Q: A tryptophan on a strand, with two phenylalanines nearby, marks the site on this target, a nuclear transport factor 2 family protein from Actinomycetes.

The target sequence is: MKPTNDDTIDIARVLALWGHIMDDHELGRLGEVLTEDAVWDGSAFGFDPVVGLDAITSVLSADGHARAHHTTNIVVSEGPDDEVRVRSKGLGIVDGGTVISVVYADEVRRTEDGWRISRRAIHLT

The starting binder, a nanobody, is: EVQLLESGGGEVQPGGSLRLSCAASGFTFSRSAMSWYRQAPGKQREWVSYIFPGGVTNYAESVKGRFTISRDNAKNTLYLQMSSLRAEDTAVYYCAKPLLALGGVPRPDAVDVWGQGTLVTVKP

Predicted starting complex, target first:
């Protein structure tokens, strides 16, 4: 699916909302950024993919996240079928001001209520 | 101060079973991801399993179907039930509180706190 410029803006808002939800500890809102069938793919870190909004929410409920989550370097491109591809950097500010970084390789899908992440693969920067 | 104290190691015959325990203190155990690692003689320490607060679990391929990680949040205790043990399972087993990467993924190369370890020996 080829995204429009307006799609790109709306997708960037979803990626930003992810950071706010994490920082504000509002995990009940993850359905605003993820599909019900979303895949959370940490296999680059030796972690089997986690499937489904409830299971992903349970994983993300653990303590020890960065204090601030920023999404930067957002590149939105054509994806297969009904999906759009997004590559971005995740930057986290942790205790003491140290910055940590990952790459997000996302697939996003339009729903009746807007864009949602259907798959997020997390890689080392 | 965060502390992790393993117990339950020992000698066992091939095909046998053993349950490891890890008593945790100094942090909110019920809200933390927890893990087991192991280190065989002359090998690098390797990840064995993770468990998350809501009960999501993950296992190294070499132990799937034989090992079960569990937790008792009321007792601040992590468990590893090992069954169908093999000689290659001989190692020092470590309880660990992992560091998380962005996106909540446990970092396999980074641990916040290690336990002291408990030796498991599977006889040849």
């Amino acid at each position: 699916m080829k995204p429009t410029n307006d799609d790109t803006i709306d997708i960037a808002r979803v990626l930003a909302l992810w950071g706010h939800i994490m920082d504000d500890h509002e995990l009940g809102r993850l359905g605003e950024v993820l599909t019900e069938d979303a895949v959370w793919d940490g296999s680059a870190f030796g972690f089997d993919p986690v499937v489904g909004l409830d299971a992903i929410t349970s994983v993300l409920s653990a303590d020890g996240h960065a204090r601030a989550h920023h999404t930067t370097n957002i590149v939105v491109s054509e994806g297969p079928d009904d999906e759009v591809r997004v590559r971005s950097k995740g930057l986290g500010i942790v205790d003491g001001g140290t910055v940590i970084s990952v790459v997000y390789a996302d697939e996003v899908r339009r729903t009746e209520d807007g864009w949602r992440i259907s798959r997020r693969a997390i890689h080392l920067t | 101060e965060v502390q992790l104290l393993e117990s339950g190691g020992g000698e066992v015959q091939p095909g046998g079973s053993l349950r490891l325990s890890c008593a945790a203190s100094g942090f909110t155990f019920s809200r933390s991801a927890m893990s087991w690692y192991r280190q065989a003689p002359g090998k690098q320490r390797e990840w064995v399993s993770y468990i998350f607060p809501g009960g999501v679990t993950n296992y190294a391929e070499s132990v799937k179907g034989r090992f079960t990680i569990s937790r008792d949040n009321a007792k601040n205790t992590l468990y590893l039930q090992m069954s169908s043990l093999r000689a290659e399972d001989t190692a020092v087993y470590y309880c660990a509180k992992p560091l998380l990467a962005l996106g909540g993924v446990p970092r396999p190369d980074a641990v916040d706190v290690w336990g002291q370890g408990t030796l498991v020996t599977v006889k040849p």

How do they meet?

A: Every structure and every change in binding here is a computed prediction, with nothing measured. Numbering runs sequentially along each chain, not by an antibody scheme. The binder's CDR1 meets target D63, while CDR2 lies across target F47, D48, V59 and A62. CDR3 reaches the tryptophan, target W40, covers F45, and sets its own L102 against the target's strands.

Q: The first step is G103M with P108I, both in CDR3. Is that a stronger or weaker binder than the start?

A: Weaker, by prediction. Methionine reaches target W18, W40, Y104, R120 and I122, but the glycine's backbone hydrogen bond to W40 disappears. Isoleucine gives up the proline's contact with target F45. Either loss could outweigh the new packing, and the start remains the current lead.

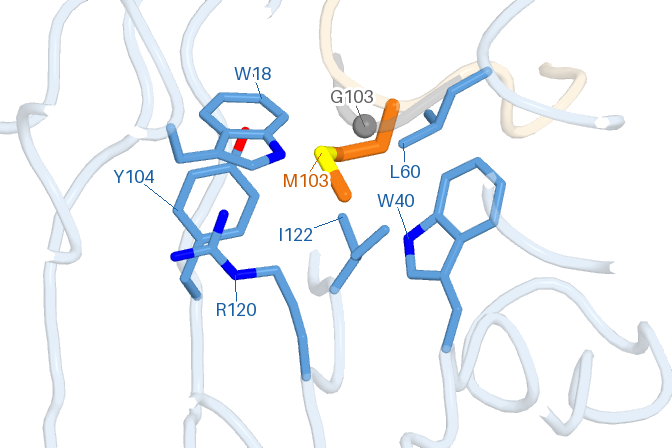
G103M beside target W18, W40, Y104 and I122, with the old side chain gray, the new one orange and target residues blue. Throughout, dashed lines are the polar contacts of just the one model drawn; the discussion ignores those that don't recur across predictions.

Q: Briefly, what do F52D and P53G in CDR2 do to binding?

A: They impair predicted binding severely. The original residues rest on target V59 and A62, and the variant cannot be placed reliably. A charge facing valine and a more flexible backbone are both plausible causes.

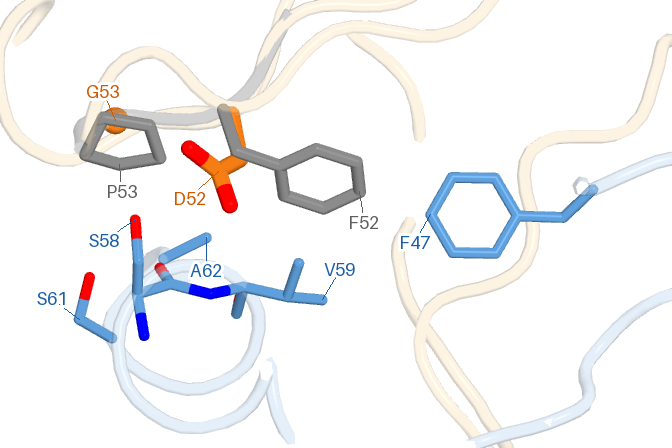
F52D and P53G laid onto the earlier pose, near target V59 and A62.

Q: Does Y50M in CDR2, with L100R in CDR3, hurt or help?

A: It hurts in the prediction. Methionine only grazes target F47, where tyrosine sat firmly. Arginine adds contacts with target L60 and A62 and a backbone hydrogen bond to G64, but binder V105 and P108 leave target F47 and F45 respectively. Covering those rings may matter more.

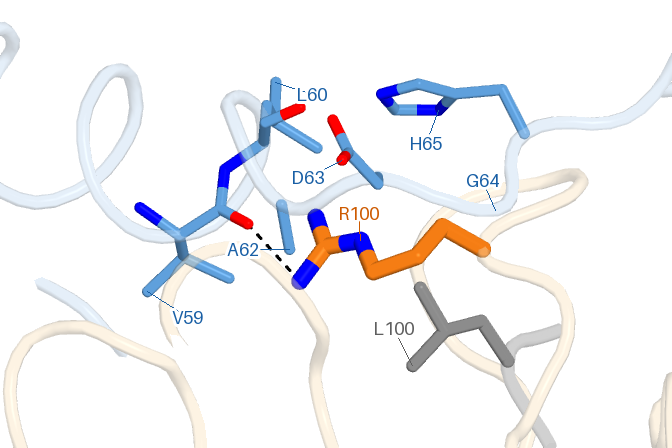
L100R with target L60, A62 and G64.

Q: Is F52D paired with G103K stronger or weaker than the current lead?

A: Far weaker, as computed. No dependable pose emerges, so there are no new contacts to interpret. Both steps containing F52D end this way, which casts suspicion on replacing the ring beside target V59 with an acid, without isolating that edit.

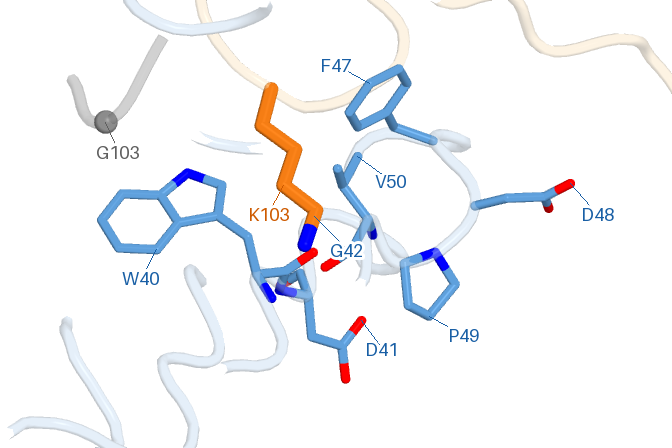
G103K laid onto the earlier pose, near target W40, F47 and V50.

Q: What does P108F alone do to binding?

A: It impairs modelled binding. Phenylalanine meets target F45 as proline does, and binder F52 gains target A62, but binder N58 loses its hydrogen bond to the backbone of target D48. Proline's compact, rigid ring may help seat the binder.

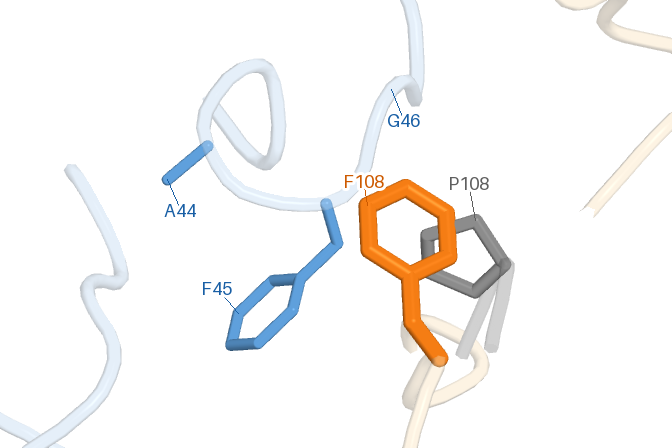
P108F with target A44, F45 and G46.

Q: Do R31Y in CDR1 and P106F in CDR3 help or hurt?

A: They are predicted to hurt. Tyrosine keeps the backbone hydrogen bond with target D63 but loses arginine's packing and salt bridge there. Binder F106 turns a glancing contact with target F47 into a firm one, apparently without compensating.

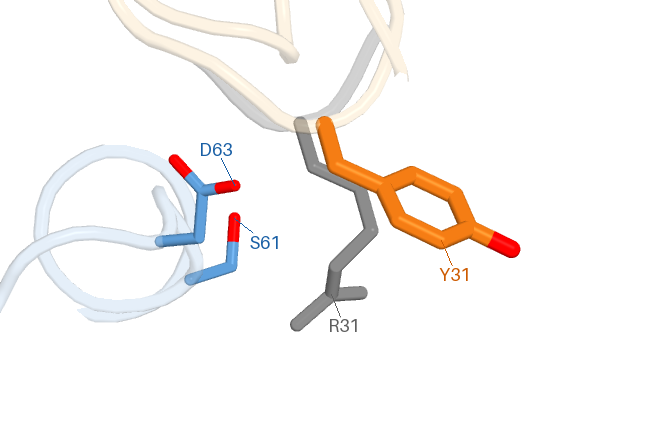
R31Y with target S61 and D63.

Q: Is the CDR3 pair G104L and P106I stronger or weaker?

A: The prediction is weaker. Leucine settles against target W40, V50 and V59, where glycine made little contact, while isoleucine stays as marginal as proline. The backbone hydrogen bond from binder G103 switches from target W40 to H65, suggesting that added bulk rearranges the loop.

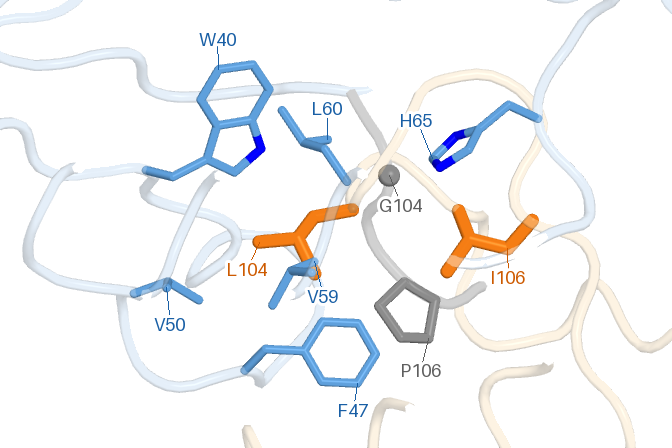
G104L and P106I among target W40, F47, V50, V59 and H65.

Q: In short, how do R31K and the CDR3 edit A101S affect binding?

A: They improve predicted binding, and both carry forward into the current lead. Lysine retains the packing and backbone hydrogen bond with target D63 without the salt bridge, so that bridge seems dispensable. Serine only brushes target F45, I100 and V102, whereas alanine rested on F45. These contacts do not explain the gain.

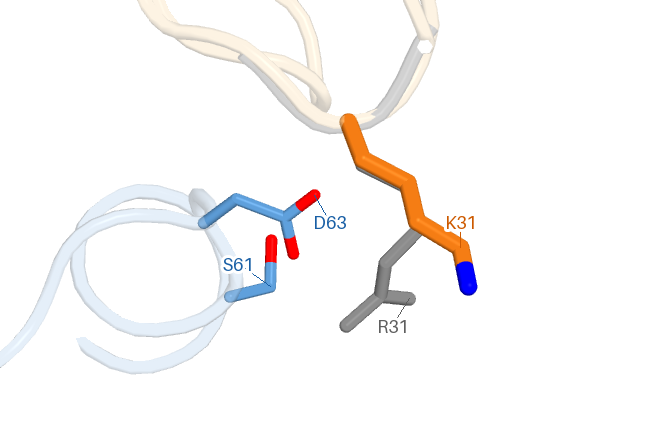
R31K with target S61 and D63.

Q: On this background, does P108F hurt or help?

A: It hurts computed binding again. The ring touches target G46 as well as F45, and binder F52 and L100 gain target A62 and H65 respectively. Since added contact brings no benefit, proline's restraint on the backbone may be what counts.

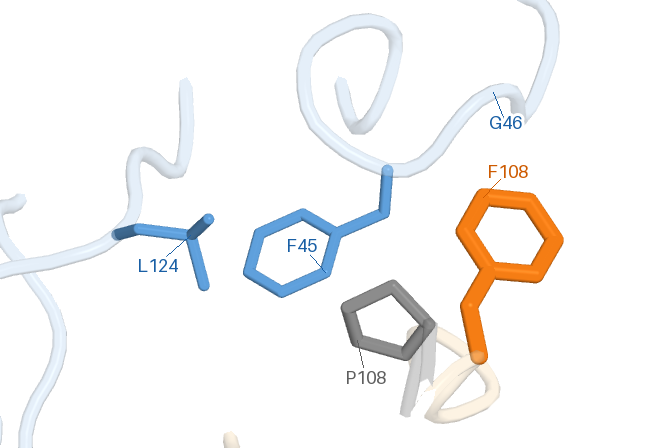
P108F with target F45, G46 and L124.

Q: Does N58Q in CDR2 make a stronger or weaker binder?

A: A stronger one, as modelled, and it joins the current lead. Like asparagine, glutamine lies against target F47 and D48 and hydrogen-bonds to the D48 backbone. Binder V105 gains target G42, while binder L100 leaves target G64. The extra methylene may let the amide reach its partner more comfortably.

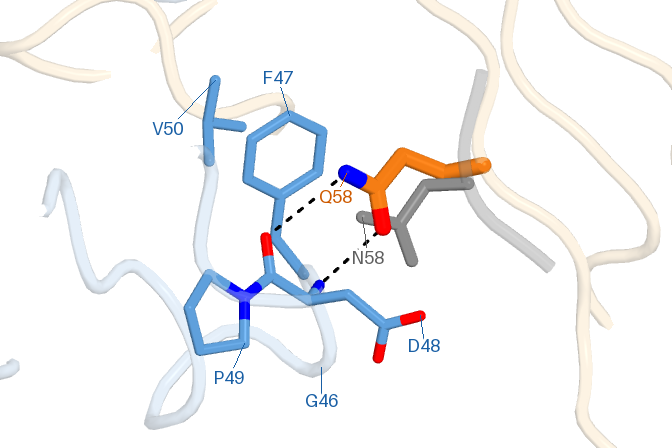
N58Q with target F47, D48 and P49.

Q: And what does Q58M do to binding?

A: It sharply impairs predicted binding. Methionine stays on target F47 but loses both the packing and the hydrogen bond at D48. Binder F52, S101 and V105 also shed contacts. Methionine is about as long as glutamine, so this single edit points to the amide as the useful feature.

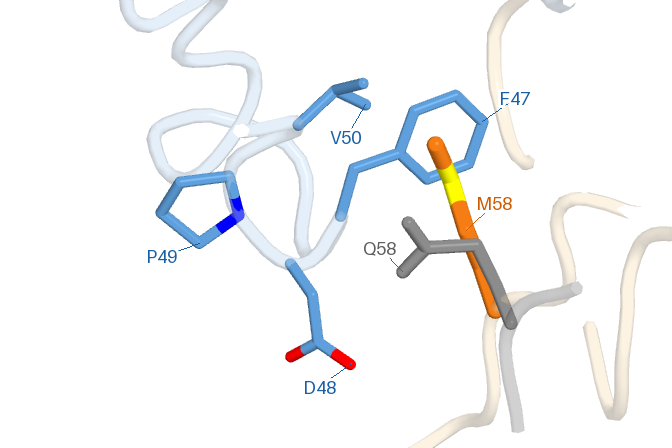
Q58M with target F47, D48 and V50.

Q: Say whether Q58L with G103L hurts or helps.

A: It is expected to hurt badly. Binder L58 meets target F47 and V50, and binder L103 meets target W18, W40, L60 and I122, but the hydrogen bonds to D48 and W40 both vanish. The pose shifts, bringing binder E61 near the like-charged target D48. Hydrophobic contact seems a poor substitute for those bonds.

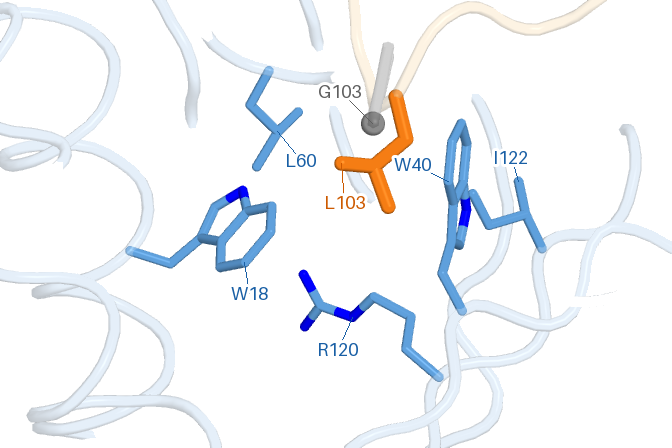
G103L among target W18, W40, L60 and I122.

Q: Is Y50F with the CDR3 edit V105L stronger or weaker?

A: Stronger in the prediction, so the current lead takes both. Phenylalanine keeps a ring against target F47 while dropping the hydroxyl. Leucine holds target F45 and F47 and trades G42 for W40, and the binder's framework W47 also gains target F47. A better hydrophobic fit to the aromatic cluster is plausible, though neither edit can be credited alone.

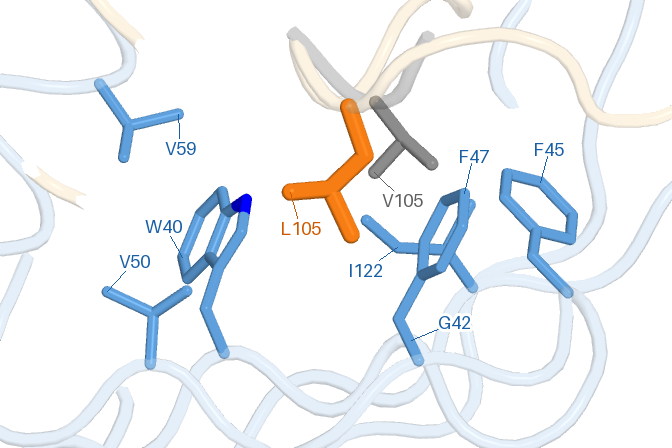
V105L among target W40, G42, F45 and F47.

Q: Briefly, what about V56F in CDR2 with G104W?

A: They greatly impair modelled binding. Phenylalanine adds target V50 to valine's contact with V59, and tryptophan presses on target F47 and V59 where glycine hardly engaged. The binder shifts, and its L102 loses a backbone hydrogen bond to target Y104. The rings may be too large for the original seating.

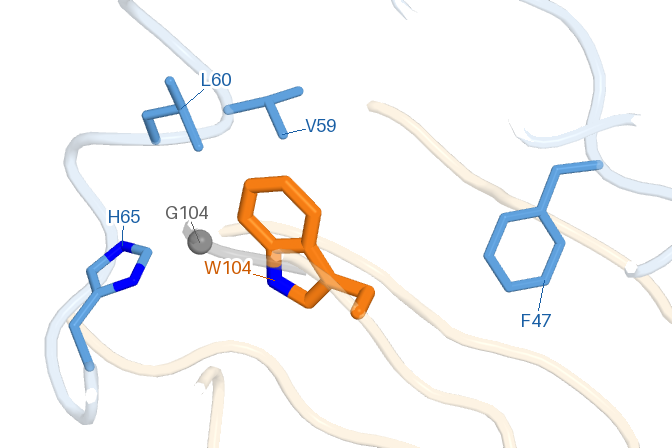
G104W near target F47, V59, L60 and H65, with the old binder laid onto the new pose.

Q: Do R107N and P108A in CDR3 help or hurt?

A: They hurt a great deal, by prediction. Arginine only skimmed target I100 and L124, but proline lay against F45 and L124, and neither replacement keeps a steady contact. Binder S101, which rests on target F45 in the current lead, also lets go. Uncovering that hydrophobic patch probably contributes.

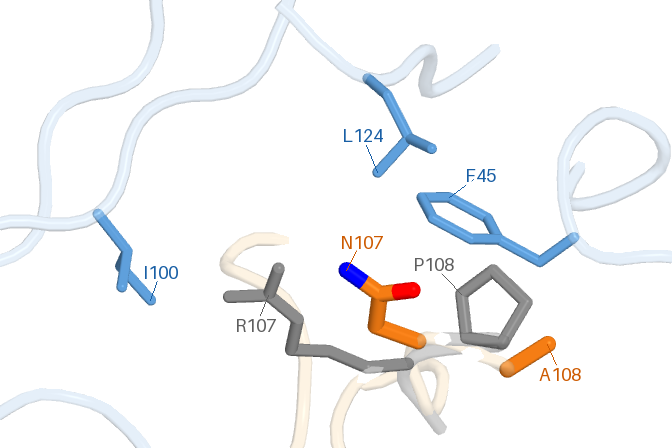
R107N and P108A with target F45, I100 and L124.

Q: Is P53I with the CDR3 edit D109S stronger or weaker?

A: Much weaker, as computed. Isoleucine keeps target A62 and adds S61 and a backbone hydrogen bond to S58, while serine loses aspartate's contact with target L124. The pose moves, taking binder F52 off target A62 and binder S101 off target F45. Either edit could drive that movement.

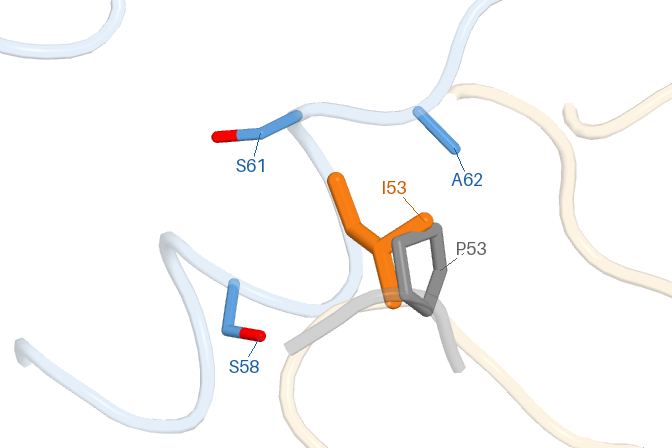
P53I with target S58, S61 and A62.

Q: What do L100I and L105F in CDR3 do to binding?

A: They impair predicted binding by a wide margin. Isoleucine keeps leucine's contacts with target G64 and H65. Phenylalanine retains the aromatic cluster and spreads to target D41, G42, V50 and I122, while binder F52 loses target A62 and binder P108 loses target L124. The ring may overfill its space, though isoleucine's branching could also matter.

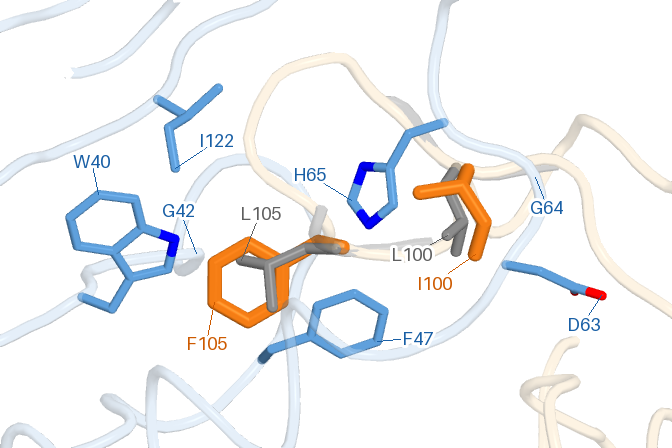
L105F and L100I with target W40, F47, G64, H65 and I122.

Q: Which design comes out best overall?

A: The one carrying R31K, Y50F, N58Q, A101S and V105L. It is predicted to bind far better than the start, with a confidently modelled interface.

Its sequence is: EVQLLESGGGEVQPGGSLRLSCAASGFTFSKSAMSWYRQAPGKQREWVSFIFPGGVTQYAESVKGRFTISRDNAKNTLYLQMSSLRAEDTAVYYCAKPLLSLGGLPRPDAVDVWGQGTLVTVKP

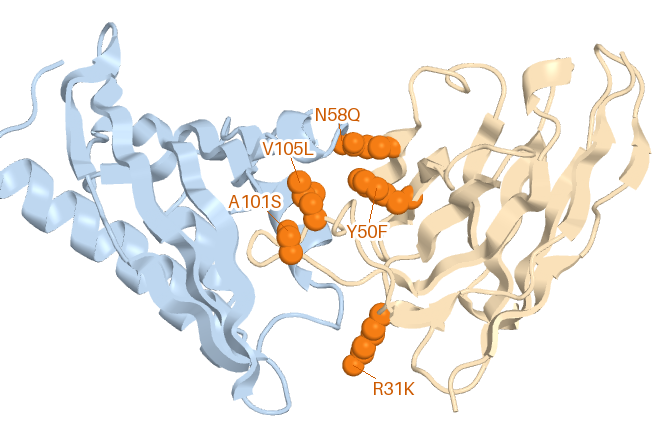
The whole final complex, target pale blue and binder pale orange, with side chains that differ from the start as orange spheres.

Q: What does this target want from a binder?

A: The predictions favor closely sized hydrophobic cover for target W40, F45 and F47: a ring at binder position 50, leucine at 105 and proline at 108, supported by binder W47 and P106. Binder F52, P53 and V56 cover target V59 and A62, while binder L102, never varied here, lies on the strands around target L91 and V102.

They also favor polar anchors. The clearest is an amide at binder position 58, preferably glutamine, bonding to the backbone of target D48, whose charge pairs with binder K64. Binder K31, which arrives together with S101, holds target D63, and glycines at binder positions 103 and 104 appear to preserve the backbone bond to target W40.

They disfavor methionine at binder position 58 and phenylalanine at 108. On the less certain evidence of paired edits, they also argue against an acid at 52, replacing the proline at 53, bulk at 103 or 104, and a ring at 105. Extra contact is no sign of better predicted binding when it displaces a hydrogen bond or shifts the pose.